Tuning a minibinder against a NUDIX hydrolase

The target is a NUDIX hydrolase from an unclassified Rathayibacter, or possibly one domain of it. The site is a largely hydrophobic patch of strands bordered by loops, and the binder is a 63-residue helical protein.

Target sequence: MRKGSDALGAKPLLQLCCAAKCIDLDGNILLIKRSKEPRKGAWSLPGGRIEPGETASDAAARELLEETGIVASRLKFHGISEYFDPRFHLVVLVYEVLSWSGVASQGDDALLTDWVKPDALCRLDHTEDLLRDALH

Starting binder: MSEEEIYEMKMVVRVIMKRNWPDASEEDFELFDKIVEKEAKSGLSFQETLDKIIKKIDEYIEQ

Predicted starting complex, target first:
Amino acid sequence: MRKGSDALGAKPLLQLCCAAKCIDLDGNILLIKRSKEPRKGAWSLPGGRIEPGETASDAAARELLEETGIVASRLKFHGISEYFDPRFHLVVLVYEVLSWSGVASQGDDALLTDWVKPDALCRLDHTEDLLRDALH
Amino acid sequence: MSEEEIYEMKMVVRVIMKRNWPDASEEDFELFDKIVEKEAKSGLSFQETLDKIIKKIDEYIEQ
């Protein structure tokens, strides 16, 4: 039986989220350190909830700018990643950022960001399912 | 909803079906692709449309 509350009538509400995948010319991925649950403190793609009145791609661009200072000019839908546990059900629409401007913030403790080589992910606490789905 | 949003919703719905309805057939997936297309014309937001379709998935599972 699947773990969850189906038989008991309660399960976490589905939350639609977005994520932005920027890969630079060297193949490094732009990551941020999550400030919210689930997985607070883990490294992940820039992203967040989709707000009323915006598309998922607009939300991905907005979150990228807010969290990193990067201005996306072209995005393409990449795929879906799902996070599910007893308290959270996130469905994340992942967008590849095909072109952008600006320099990501570095050393800003309020908004930790880093360009990370894919091989280095194993040395970071990171959102494994999301990054696997985004890189696949 | 735009054609891009309809495609995205089909992908979201298929992910949800794979989790909640592991025995769904390809015919079930194709049925829900068509349900997404129909519901996309309702004038509801993406979230409202998705919520409605999730309820339909639950109903089909309970049959």
């Amino acid at each position: 039986m699947r773990k969850g509350s189906d038989a008991l009538g309660a399960k976490p509400l589905l939350q639609l989220c977005c994520a932005a995948k920027c890969i630079d010319l060297d193949g490094n991925i732009l990551l941020i350190k999550r400030s919210k649950e689930p997985r607070k403190g883990a490294w992940s793609l820039p992203g967040g909830r989709i707000e009323p009145g915006e598309t998922a791609s607009d939300a991905a661009a907005r979150e990228l700018l807010e969290e990193t200072g990067i201005v996306a000019s072209r995005l393409k839908f990449h795929g879906i990643s799902e996070y599910f546990d007893p308290r959270f059900h996130l469905v994340v629409l992942v967008y590849e950022v095909l072109s952008w401007s600006g320099v990501a913030s570095q050393g800003d403790d309020a908004l930790l960001t880093d360009w990370v080589k894919p091989d280095a992910l194993c040395r970071l606490d990171h959102t494994e399912d999301l990054l696997r789905d985004a890189l696949h | 909803m735009s054609e891009e949003e309809i495609y995205e919703m089909k992908m979201v719905v298929r992910v949800i079906m794979k989790r909640n309805w592991p025995d769904a057939s390809e015919e079930d997936f194709e049925l829900f692709d068509k349900i997404v297309e129909k519901e996309a014309k309702s004038g509801l937001s993406f979230q409202e449309t998705l919520d409605k379709i999730i309820k339909k998935i639950d109903e089909y599972i309970e049959q």

Every structure and outcome here is a model's prediction, unverified by experiment. Each candidate is compared with the baseline, the best design so far. Residues belong to the binder unless marked as the target's.

1. Problem: E5D+R19M changes helix 1, where E5 rests on target T55, and R19 lies against target F84 and forms a salt bridge with target E82. What is the net effect on predicted binding? Solution: A large predicted loss. The model cannot place this candidate confidently. Methionine cannot form a salt bridge and aspartate has less reach, so either mutation could be responsible.

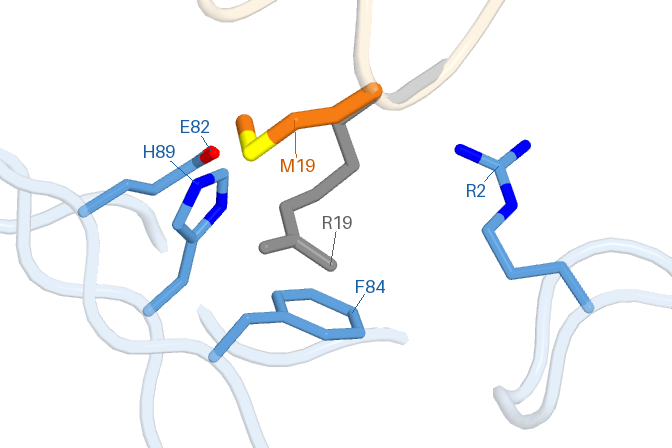
R19M laid onto the earlier pose near target E82 and F84, with the old side chain gray, the new one orange and target residues blue. Each close-up shows one of several predicted models, with close polar atoms joined by dashes; some don't hold up in repeat predictions, and the text doesn't count them.

2. Problem: In V15T+W21Y, helix 1's V15 touches target I80 and E82, while loop residue W21 has no steady partner. Is weaker binding predicted? Solution: No, better binding is predicted, and this becomes the baseline. T15 keeps both contacts and Y21 stays unengaged. Elsewhere, V12 gains target L16 and I54 gains target L14. Threonine, valine-shaped but polar, may suit a spot between greasy and charged neighbors, though neither mutation is tested alone.

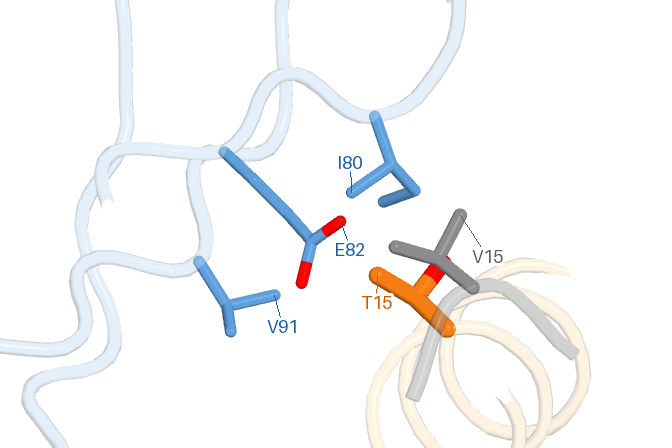
V15T beside target I80, E82 and V91.

3. Problem: V12A+A24Y+D28L alters helix 1's V12, nestled against target L16, V91 and L93, plus a loop and a helix 2 position without steady contacts. Keep or toss? Solution: Toss; predicted binding worsens sharply, and no reliable pose emerges. Alanine probably underfills the hydrophobic patch, although the other mutations may contribute.

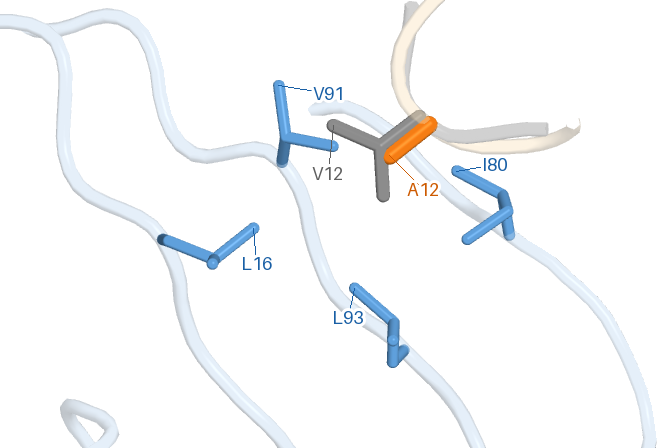
V12A among target L16, I80, V91 and L93.

4. Problem: In N20P+F29H, loop residue N20 grazes target G4, and F29 in helix 2 has no steady contact. What happens to modelled binding overall? Solution: A predicted gain, giving a new baseline. The pose shifts, with P20 against target D6 and L8 and H29 unengaged. I16 reaches target L8, V12 trades target L16 for I80, and R19 gives up its salt bridge to target E82 while hydrogen-bonding to the target's D6 backbone. Proline may stiffen the loop helpfully, but its effect is not isolated.

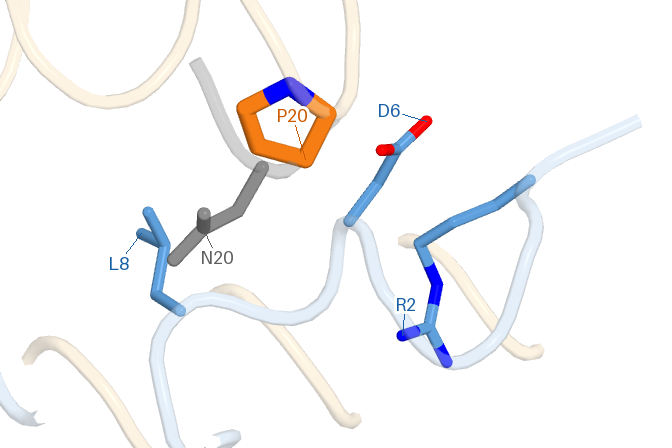
N20P with target R2, D6 and L8.

5. Problem: M11Q+D58Y replaces helix 1's M11, which touches target F77, and helix 3's D58, which contacts target A7 and L8 and hydrogen-bonds to the target backbone at L8 and G9. Is weaker binding expected? Solution: Yes, predicted binding is much weaker. Q11 still meets target F77, but Y58 only brushes target K11. R19 returns to target E82 and loses its hydrogen bond to the target's D6 backbone, while I16 releases target L8. Surrendering those loop contacts for so little may explain the drop.

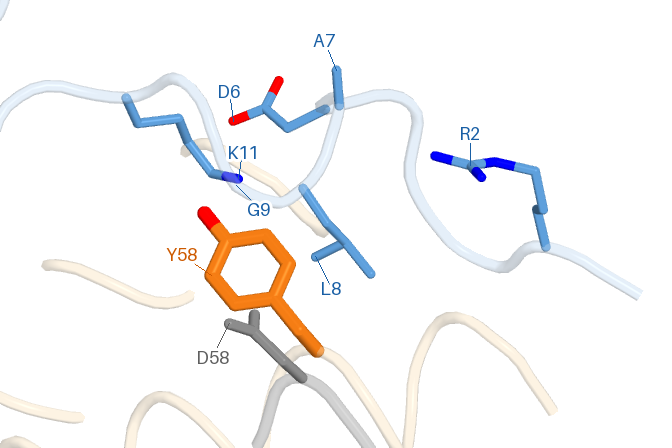
D58Y near target A7, L8, G9 and K11.

6. Problem: M11Q+Q47V+D58Y repeats that pair and also replaces Q47, which lies on target L16 from helix 3. Keep or toss? Solution: Toss; computed binding falls far below the baseline. In a shifted pose, Q11 retains target F77, V47 moves to target I50, and Y58 has no steady partner. S45 and F46 gain target P52 and L93, respectively, apparently too little to offset the lost hold on target D6 and L8.

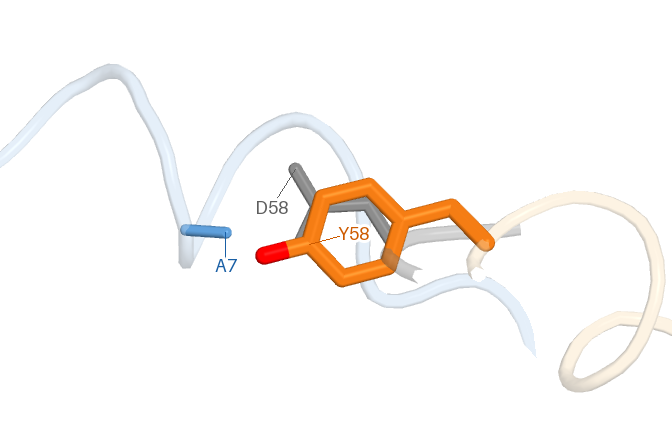
D58Y near target A7, with the old binder laid onto the new pose.

7. Problem: T15V+Q47K+I54V changes T15, on target I80, and two helix 3 residues: Q47, on target L16, and I54, on target L8 and L14. What is the net effect? Solution: A large predicted loss. V15 touches target I80 and E82, and K47 spans target L14 and L16, but V54 loses steady contact. I16 and R19 also leave target L8 and D6. Valine may be too short at 54, though the blame could be shared.

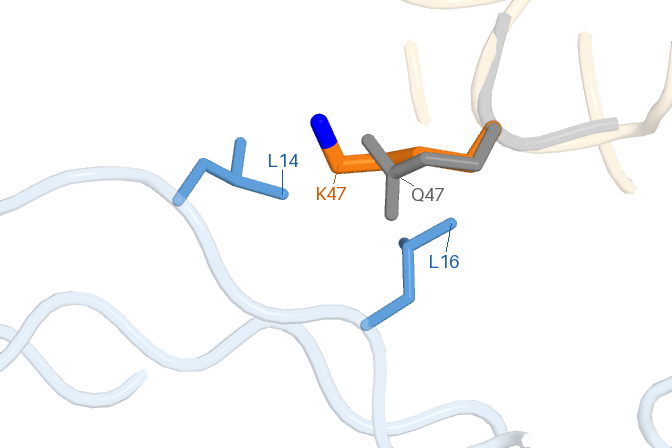
Q47K beside target L14 and L16.

8. Problem: In R19W+I61W, R19 contacts target F84 and holds target D6 by a salt bridge and a backbone hydrogen bond, while helix 3's I61 skims target R2. Would one anticipate a drop in predicted binding? Solution: Yes, far weaker binding is predicted. W19 lies against target R2 and F84, and W61 finds no steady partner. Aromatic packing probably cannot replace arginine's charge pairing here.

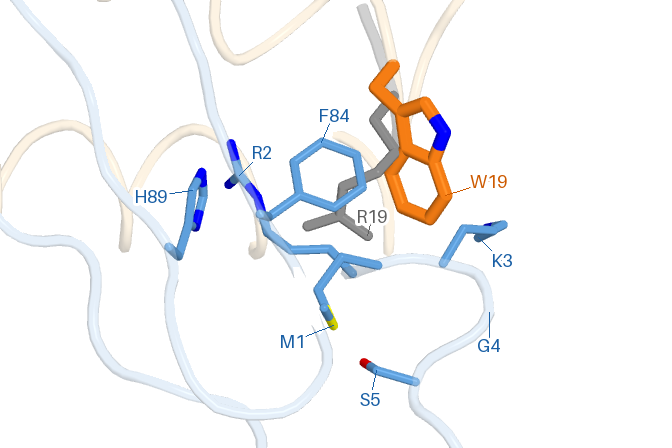
R19W with the target's M1 to S5 stretch, F84 and H89.

9. Problem: M11F+I16F alters helix 1, where M11 meets target F77 and I16 meets target L8 and L14. Keep or toss? Solution: Toss; predicted binding is much worse, and the binder's placement becomes uncertain. Rigid rings may crowd this face, but there are no dependable contacts to confirm that.

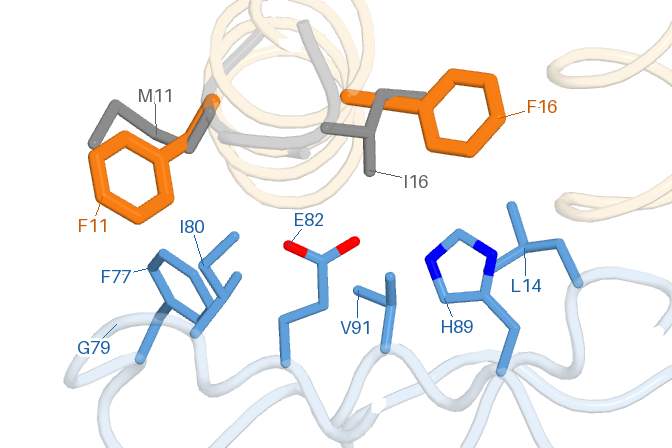
M11F+I16F near target L14, F77, I80 and V91.

10. Problem: Y7H+E8M+V12A also changes helix 1. Y7 touches target F77; E8 lies across target F77, L93 and Y95, hydrogen-bonding to the last; and V12 contacts target I80, V91 and L93. How does computed binding change? Solution: It falls steeply in the prediction, with no trustworthy pose. Methionine cannot replicate glutamate's hydrogen bond, and V12A again accompanies a large loss, though never on its own.

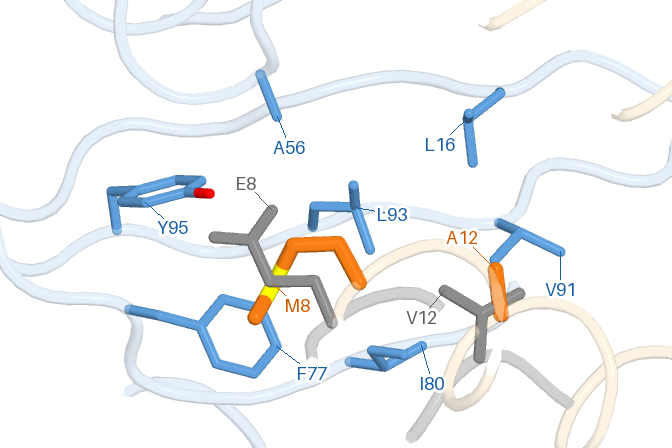
E8M and V12A facing target F77, I80, V91, L93 and Y95.

11. Problem: Q47E+I54V revisits helix 3, with Q47 on target L16 and I54 on target L8 and L14. Is binding expected to weaken? Solution: Yes, weaker binding is predicted. The pose shifts; E47 keeps target L16, but V54 loses steady contact. I16 trades target L8 for V91, and R19 trades target D6 for E82. As in candidate 7, isoleucine's extra carbon may matter, though the new charge could too.

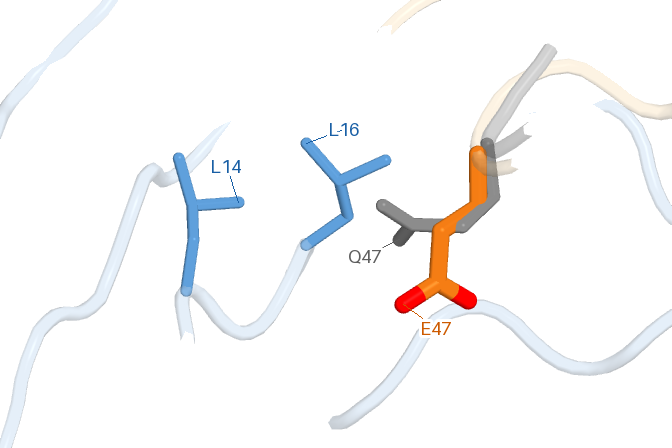
Q47E next to target L14 and L16.

12. Problem: In E8Q+T15V, E8 contacts target F77 and L93 and hydrogen-bonds to target Y95, while T15 touches target I80. Keep or toss? Solution: Toss; modelled binding worsens greatly. Q8 preserves the hydrogen bond and most packing, and V15 adds target E82, so the local contacts explain little. The cost may lie farther away, where I16 and R19 lose target L8 and D6.

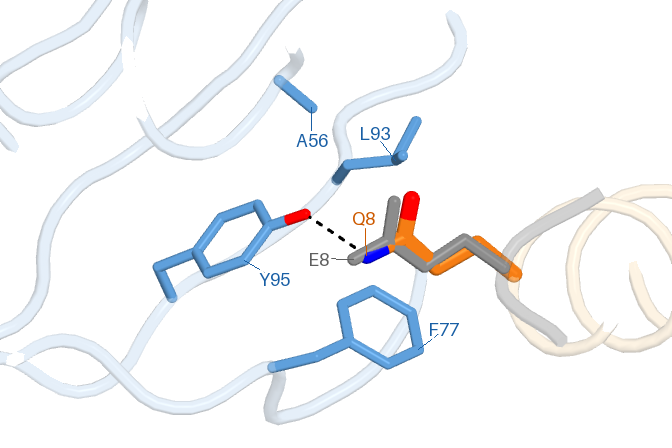
E8Q with target F77, L93 and Y95.

13. Problem: M11Q+L50G+D58Y changes M11, on target F77; helix 3's L50, on target L16; and D58, which holds the target's A7 to G9 stretch. What is the net effect? Solution: A predicted gain, and a new baseline. Q11 keeps target F77, G50 barely reaches target L14 and L16, and Y58 settles on target K11. Y21 gains target K3 and G4, and F46 gains target I50, although I16 loses target L8 and R19 its hydrogen bond to target D6. Only L50G separates this from candidate 5, so it makes the difference in this combination. Removing the side chain may let helix 3 seat better.

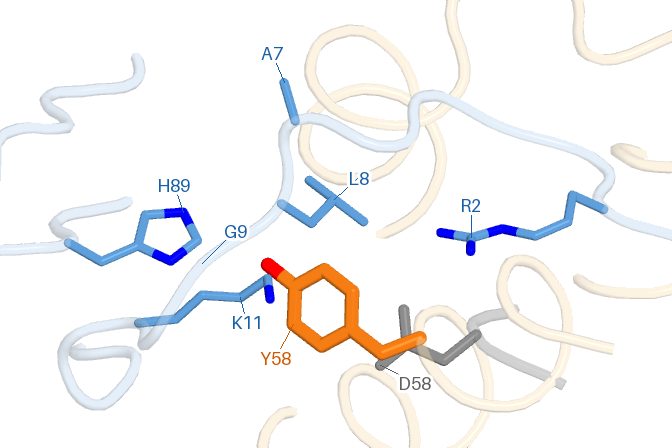
D58Y near target L8, G9 and K11.

14. Problem: Q47V+D51N alters helix 3, where Q47 now lies on target L16 and hydrogen-bonds to the target backbone at L14 and L16, and D51 grazes target L14. Would one anticipate a drop in modelled binding? Solution: Yes, a drop is predicted. V47 touches target L16, I50, E51 and P52, while N51 brushes target L16 and Y58 loses target K11. Valine's side chain cannot hydrogen-bond, and broader packing may not compensate.

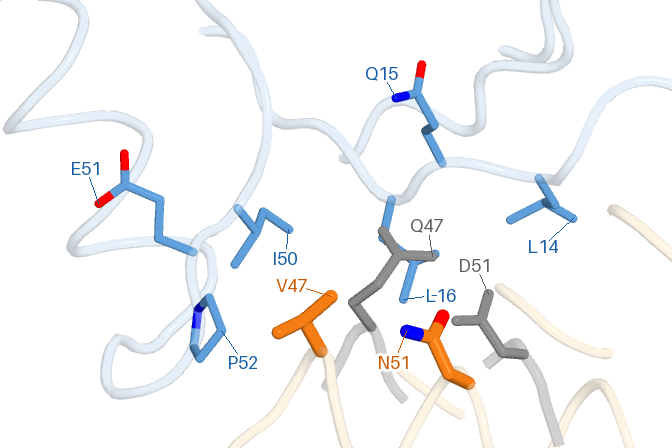
Q47V+D51N near target L14, L16, I50 and P52.

15. Problem: E5R+M9V changes helix 1's E5, on target T55, and M9, which scarcely touches target L16. Keep or toss? Solution: Toss; predicted binding is far worse, with no confident placement. Such light contacts do not explain it, though charge reversal or valine's poor fit in helices might.

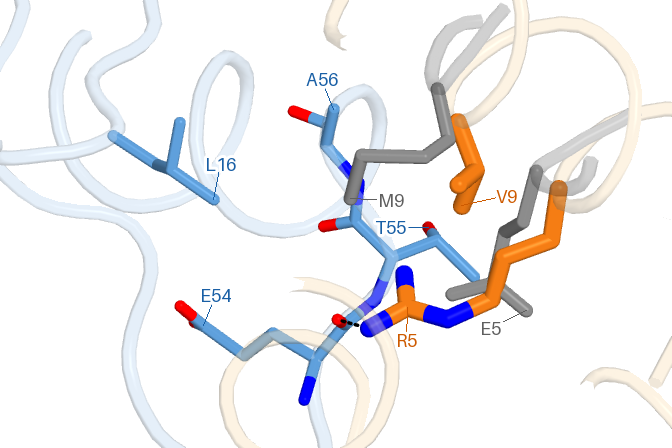
E5R+M9V near target L16, E54, T55 and A56.

16. Problem: In R19V+S45T, R19 pairs with target E82 and touches target F84, while loop residue S45 meets target P52. What is the overall effect on predicted binding? Solution: A large computed loss, without a dependable pose. Valine lacks arginine's reach and charge, a likely cause, though S45T may contribute.

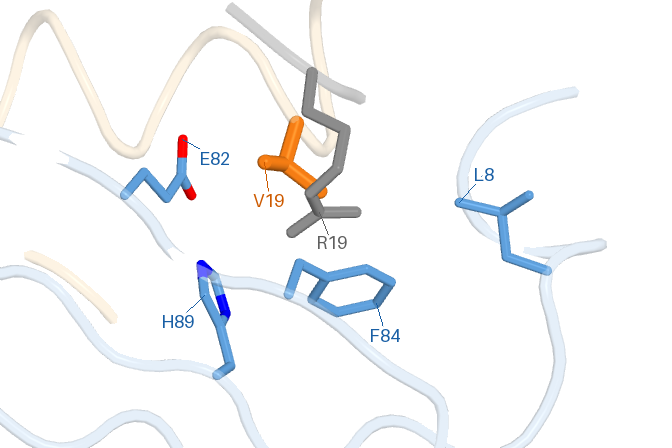
R19V facing target E82, F84 and H89.

17. Problem: E5A+I16Q replaces E5, on target T55, and I16, on target L14 and V91. Is weaker binding expected? Solution: Yes, much weaker binding is predicted. A5 loses steady contact, while Q16 keeps target L14 and hydrogen-bonds to target H89. Y21 releases target K3 and G4. The new bond, and a salt bridge from E62 to target K11, apparently cannot repay the lost packing.

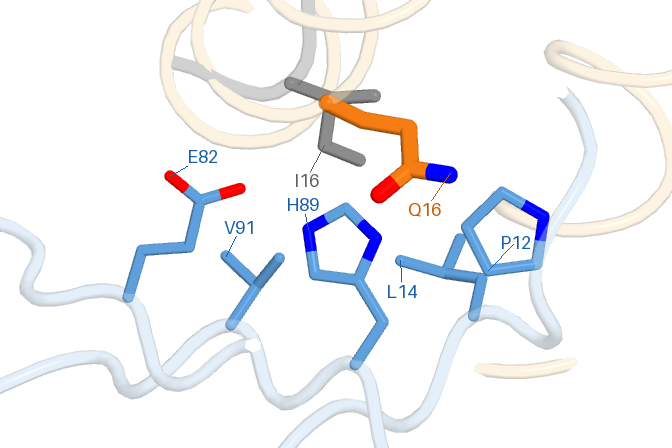
I16Q among target L14, H89 and V91.

The best design is candidate 13, carrying M11Q+V15T+N20P+W21Y+F29H+L50G+D58Y. It is predicted to bind far better than the start, with a confidently modelled interface.

Final binder: MSEEEIYEMKQVVRTIMKRPYPDASEEDHELFDKIVEKEAKSGLSFQETGDKIIKKIYEYIEQ

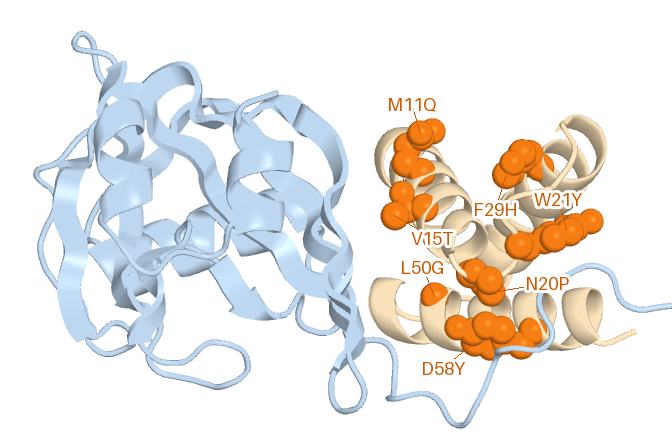
The final complex, with the target pale blue, the binder pale orange and side chains that differ from the start as orange spheres.

What does this target want? Since mutations come in groups, most single-position preferences are inferences. On helix 1, the predictions favor medium-sized hydrophobic residues, V12 and I16, against target L14, I80, V91 and L93. Around them, Y7 and Q11 meet target F77, E8 hydrogen-bonds to target Y95, E5 rests on target T55, and small, polar T15 sits by target I80 and E82. Position 19 favors arginine's long, positive side chain, paired with target E82 in the final design.

On helix 3, the predictions favor hydrophobic F46 and I54 at target L16 and L14, glutamine at 47 to bond with the target backbone, and glycine at 50 when Q11 and Y58 are present. P20, Y21 and the binder's C-terminal end hold the target's N-terminal stretch. The predictions argue against shrinking 12 or 54, removing the charge at 19, replacing E5, putting rings at both 11 and 16, or adopting M11Q+D58Y with leucine still at 50.